Interviewer: The target is RNA 2',3'-cyclic phosphodiesterase from a Lachnospiraceae bacterium: MRLFIAIELIDRVKDELSMIQKRIKLQGMKGNFTVRENMHLTLAFIGEYSDPEQVSDVLNDVVYDPMKIALDGFGCFKDLYWIGIKEDKGLIENVKRIRKALSDNDIPFDRKKFVPHITLVRNMEYDKNLPSDCPFPAAMDVEYISLMRSDRGKSGMIYTPIAEYVI

The starting binder is a nanobody: QVQLVESGGGLVQAGGSLRLSCAASGFTNPLNNARWYRQAPGKEREWVAAISLSSGATYYADSVKGRFTISRDNAKNTVYLQMNSLKPEDTAVYYCNVVARVTIIRQRQYWGQGTQVTVSA

Here is the predicted structure of the unmutated complex.
Amino acid sequence: MRLFIAIELIDRVKDELSMIQKRIKLQGMKGNFTVRENMHLTLAFIGEYSDPEQVSDVLNDVVYDPMKIALDGFGCFKDLYWIGIKEDKGLIENVKRIRKALSDNDIPFDRKKFVPHITLVRNMEYDKNLPSDCPFPAAMDVEYISLMRSDRGKSGMIYTPIAEYVI
Amino acid sequence: QVQLVESGGGLVQAGGSLRLSCAASGFTNPLNNARWYRQAPGKEREWVAAISLSSGATYYADSVKGRFTISRDNAKNTVYLQMNSLKPEDTAVYYCNVVARVTIIRQRQYWGQGTQVTVSA
């Protein structure tokens, strides 16, 4: 089972992200645009793992600090266009706690530096300067962290929450 | 019927100490963690401290580090907040909050009704 830990976004934030996607499409950006239901903020990526119940029990014991998600800026990783998140102390601390809990229980995860972002386009094709327009700051208080499974469906990736943890 | 009852609040002079208690009853599943929040008049509720009820690991807001200590007595199903070196800015209603796993896939938080702490200059 392919697993990751994420914050699911409220409709107001997804509406803002969809408007950004519409604008960059009109400006000529091409690629695989993230469907609305798949928009999320990844906290930790586990990948293929045989025991999702172990992961769920480990995350159930973590104490989470309050977090706020506020859209701030944009960037890319090679051909992946994303919207950034304003630095938030609780978000950074919770990612550290999640990583420590996974490591203490020998659960492998992606150890790259945490750069909080919401991916809007994969396999981006764009021959101009990246769009710099982020016209509407949207924010949310986080109520839950989710353990997600990732499956490949006929028309793209399917992300399913399999457990939730209260902030 | 789930219930959280805070006690131990009161009036104390600056530099003094108080110990808050939160007694939990009616829970059918083990509690995962407990927290203290506080709310001063005209301000938003703020997180103060948390404890893992399984591991005993503790966490504090910067404004209270070194002055407040959260602890537990699992046999009494009770959480404590020892507040030392109190300042007038610590004046607030203090709320107990607990997190429990209510299903295999879901946690829920529960709130007490609060206890008043007043710190006079």

With each chain numbered sequentially, how does it sit?

Designer: It spans the target's loop around V63 and its terminal strand. Binder N32 and R101 hydrogen-bond to target N60, W47 and Y59 cover the loop, and CDR3 runs along target I162 to V166. All structures and binding changes here are computed, not measured.

Interviewer: In CDR1, N32 hydrogen-bonds to target N60, and R35 to the backbone of target I167. Is predicted binding lost with N32F+R35K?

Designer: Yes, it declines sharply. No reliable pose emerges. Phenylalanine cannot make asparagine's hydrogen bonds and lysine has less reach than arginine, so either substitution could be responsible.

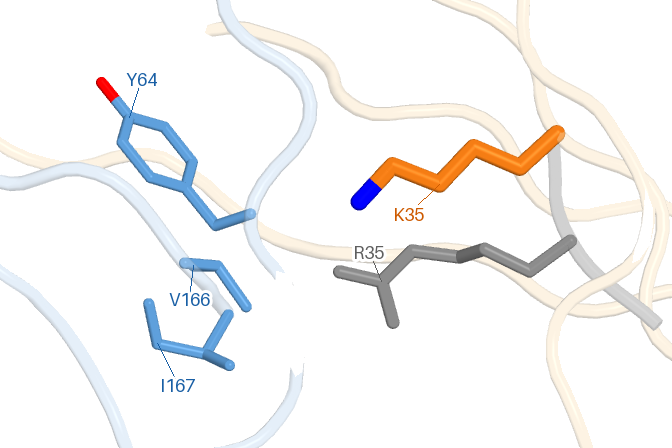
R35K near target Y64, V166 and I167, with the old side chain gray, the new one orange and target residues blue. The close-ups each come from a single predicted structure, whose polar contacts are dashed; the text counts only contacts that most of the models share.

Interviewer: Y59 in CDR2 rests against target V63 and R97. Does Y59K push predicted affinity up or down?

Designer: Down. Lysine still contacts both, but puts a positive charge beside R97, and repulsion is a likely cost.

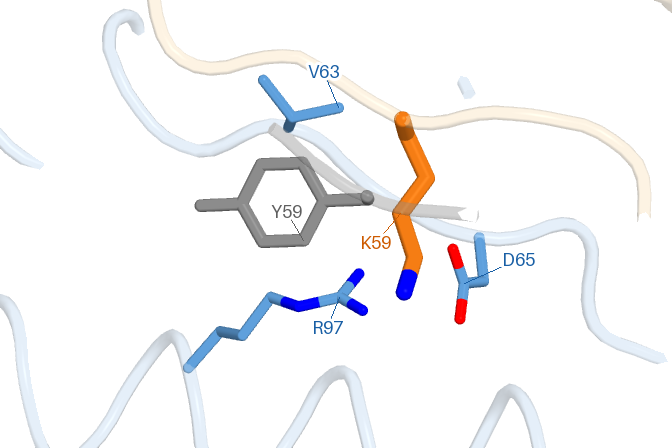
Y59K with target V63, D65 and R97.

Interviewer: R101 hydrogen-bonds to target S56 and N60 and forms a salt bridge with D57. Q107 bonds to target N60 and V166 and lies against Y165. Is R101Y+Q107R a predicted upgrade or downgrade?

Designer: A large downgrade, with no dependable pose. Disturbing two polar networks at once may be too much, though I can't apportion the loss.

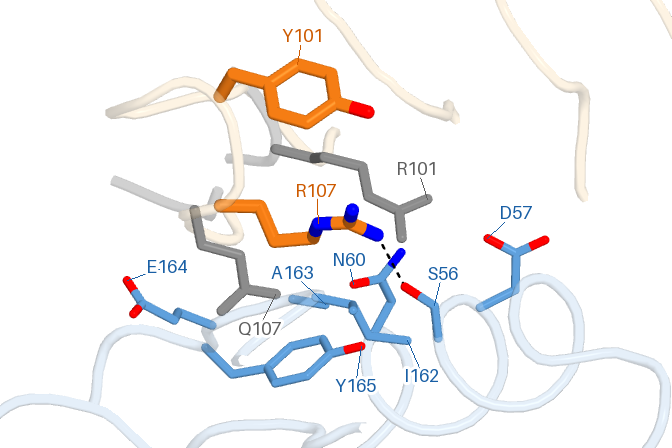
R101Y+Q107R with target S56, D57, N60 and I162 to Y165.

Interviewer: S54 in CDR2 only grazes target D61, while R101 has those polar contacts. Is S54D+R101F bad news for predicted binding?

Designer: Yes, very bad. The binder finds no convincing placement. Phenylalanine cannot pair with target D57, and aspartate brings negative charge near D61. Either might explain it.

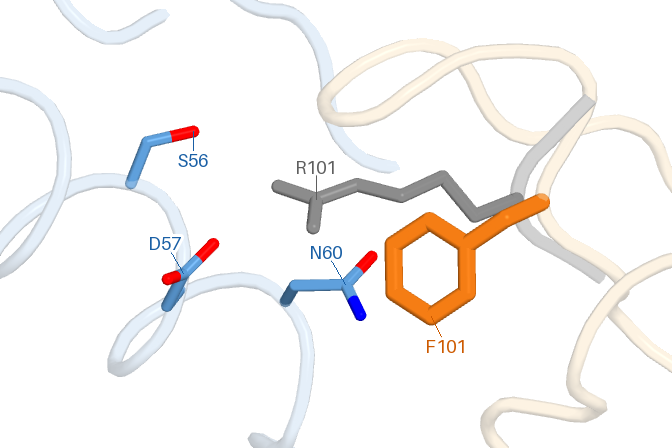
R101F laid onto the earlier design's pose, with target S56, D57 and N60.

Interviewer: Take that lightly touching serine alone. Is predicted binding lost with S54G?

Designer: No, it's gained, and this becomes the baseline. The G54 backbone hydrogen-bonds to target D61. Binder N33 gains a bond to the target V62 backbone and A50 meets V63, though W47 loses its packing. Glycine's flexibility probably lets CDR2 settle against the target.

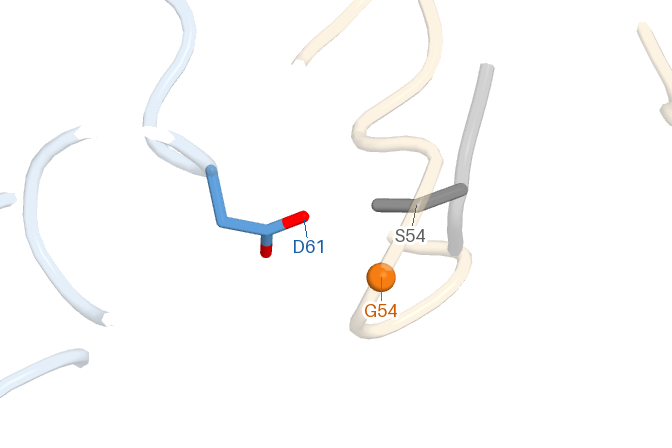
S54G with target D61.

Interviewer: R35 now just brushes target V63, Y64, V166 and I167. Does R35K alone move predicted affinity up or down?

Designer: Neither direction, it seems, so R35 stays. Lysine keeps the charge and similarly faint contacts. That casts suspicion on N32F in the earlier pair, although the baseline has changed since.

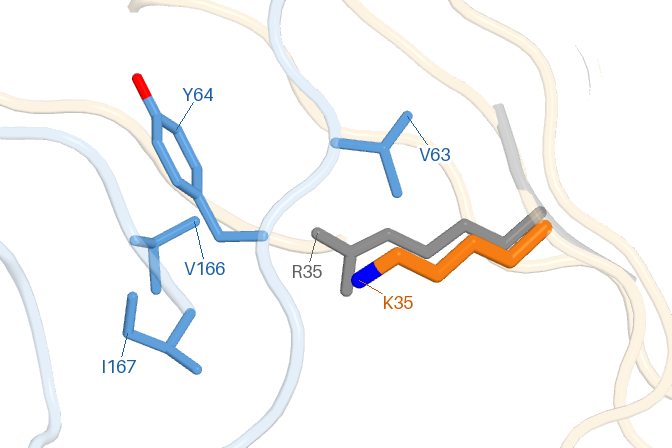
R35K with target V63, Y64, V166 and I167.

Interviewer: S52 in CDR2 sits against target D61 and hydrogen-bonds to its backbone. Is S52Y a predicted upgrade or downgrade?

Designer: A steep downgrade, without a trustworthy pose. The ring is probably too bulky so close to the target's backbone.

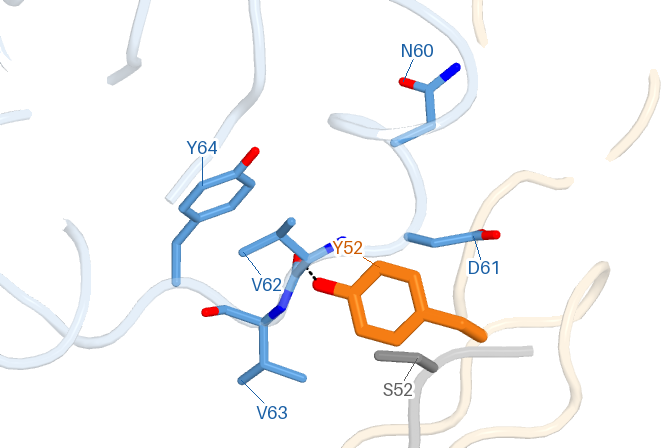
S52Y with target N60 to Y64.

Interviewer: I105 packs against target E164 and pairs with it backbone to backbone, while R106 hardly reaches it. Is I105L+R106P bad news in the prediction?

Designer: Yes, severely, and the pose becomes uncertain. Proline restricts the backbone and could distort that pairing, but leucine's effect isn't separated out.

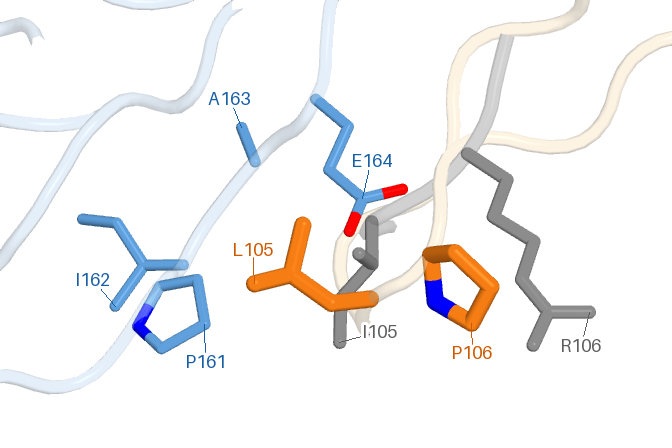
I105L+R106P with target P161 to E164.

Interviewer: Y59 still lies on target V63 and R97, and I105 on E164. Is predicted binding lost with Y59S+I105A?

Designer: No, it's gained, and both enter the baseline. S59 hydrogen-bonds to target D65 and R97. A105 keeps the backbone pairing and packs against target A163. Binder D62 regains a salt bridge with target K89, while some packing on V63 goes. Smaller side chains may allow a better polar fit, but neither earns the credit alone.

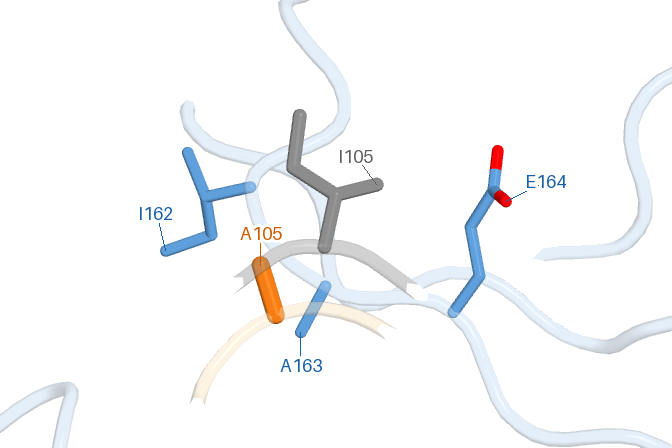
I105A with target I162, A163 and E164.

Interviewer: R106 now forms a salt bridge with target E164. Does R106S send predicted affinity up or down?

Designer: Neither, apparently, so the baseline stands. Serine scarcely contacts E164, which suggests the bridge adds little, perhaps because water competes for both charges.

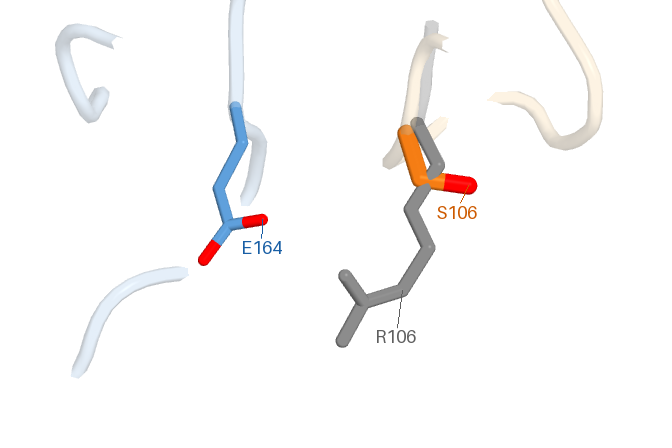
R106S with target E164.

Interviewer: R35 bonds to the target I167 backbone in this baseline, and S59 to target D65 and R97. Is R35S+S59Y a predicted upgrade or downgrade?

Designer: A major downgrade. S35 makes no lasting contact, and tyrosine returns to packing on target V63 and R97. The bridge to target K89 also disappears. Hydrogen bonds are lost at both positions, so both may contribute.

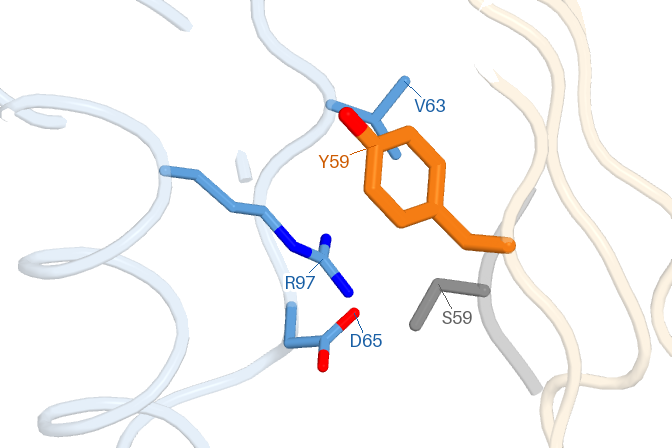
S59Y with target V63, D65 and R97.

Interviewer: Consider only S59, with its bonds to target D65 and R97. Is S59M bad news for predicted binding?

Designer: Yes, very bad. Methionine packs against target V63, D65 and R97 but loses serine's hydrogen bonds. This single substitution suggests that a small polar group suits the charged pair better than hydrophobic bulk.

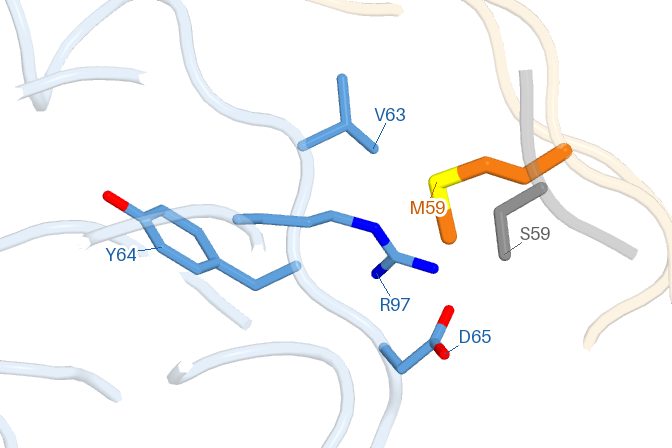
S59M with target V63, Y64, D65 and R97.

Interviewer: I104 in CDR3 touches target E53, and its backbone bonds to target S56. Is predicted binding lost with I104L?

Designer: No, it's preserved, and the baseline keeps isoleucine. Leucine retains the backbone bond and drops the E53 contact, which presumably matters little.

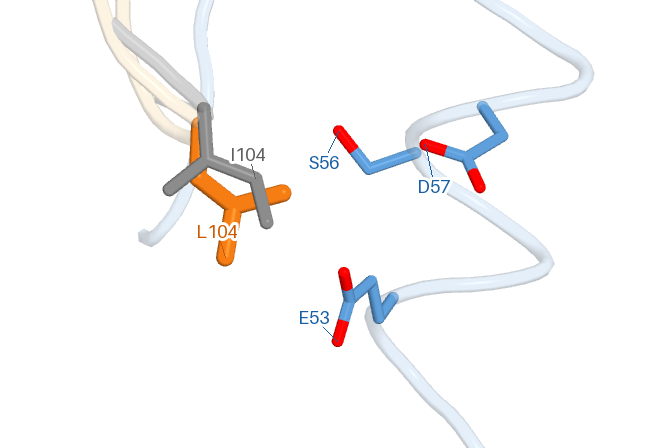
I104L with target E53, S56 and D57.

Interviewer: S52 now only skims target D61 and V63. Does S52N push predicted affinity up or down?

Designer: Up, giving a new baseline. Asparagine hydrogen-bonds to the backbones of target N60, D61 and V62 and packs against D61 to V63. Binder S55 and A57 gain contacts too, while CDR3 loses a few. The amide seems long enough to reach that backbone without tyrosine's bulk.

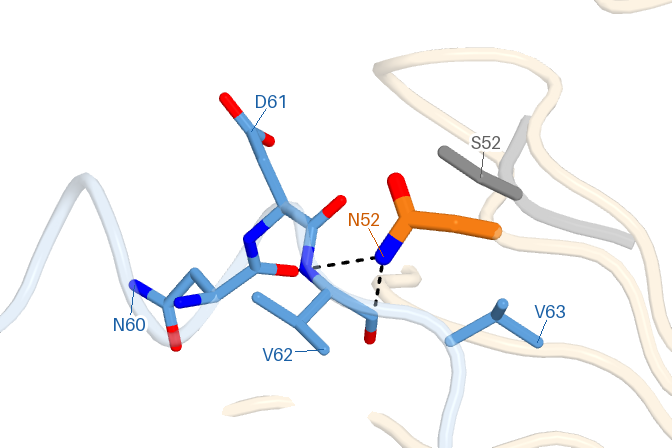
S52N with target N60 to V63.

Interviewer: S59 bonds to target D65 and R97. Q107 lies against target Y165 and V166, bonding to the V166 backbone. Is S59Q+Q107K a predicted upgrade or downgrade?

Designer: A heavy downgrade, with no credible pose. Glutamine may be too long at 59, and lysine at 107 cannot accept hydrogen bonds as an amide does. Their effects can't be separated.

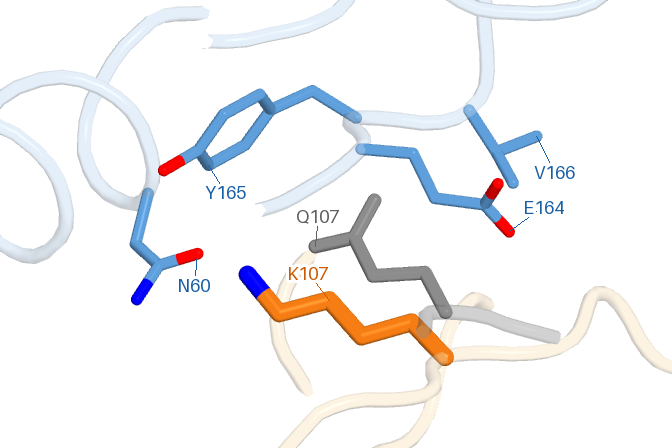
Q107K laid onto the earlier design's pose, with target N60, E164, Y165 and V166.

Interviewer: Which design comes out best overall?

Designer: The one carrying S52N+S54G+Y59S+I105A, predicted to bind far better than the start, with a confidently modelled interface: QVQLVESGGGLVQAGGSLRLSCAASGFTNPLNNARWYRQAPGKEREWVAAINLGSGATSYADSVKGRFTISRDNAKNTVYLQMNSLKPEDTAVYYCNVVARVTIARQRQYWGQGTQVTVSA

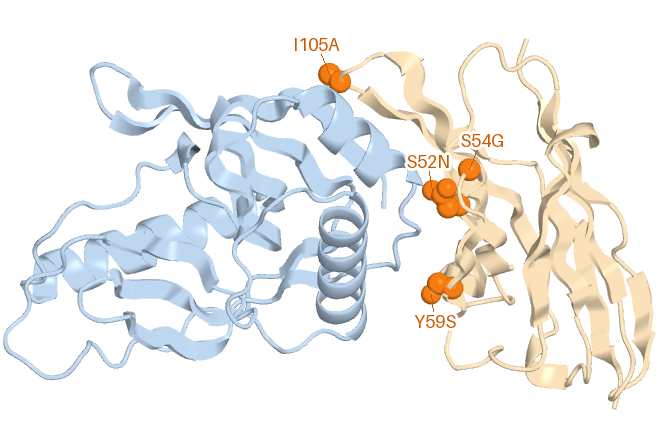
The whole final complex, with the target pale blue, the binder pale orange and side chains that differ from the start as orange spheres.

Interviewer: What does this target want from a binder?

Designer: The predictions favor compact polar contacts along the target's N60 to D65 stretch: binder N52 to bond with the backbone, glycine at 54 for flexibility, and S59 between target D65 and R97. Binder W47 covers target D65 and P66, and binder D62 pairs with target K89.

Along the terminal strand, they favor backbone pairing from binder A105 to target E164, with Q107 against target Y165 and V166. Binder N32, R101 and Q107 look worth keeping, although each was only changed alongside another substitution. Leucine at 104, serine at 106 and lysine at 35 appear tolerated.

They argue against an aromatic ring at 52, long or positively charged side chains at 59 and, less certainly, proline beside the paired CDR3 backbone.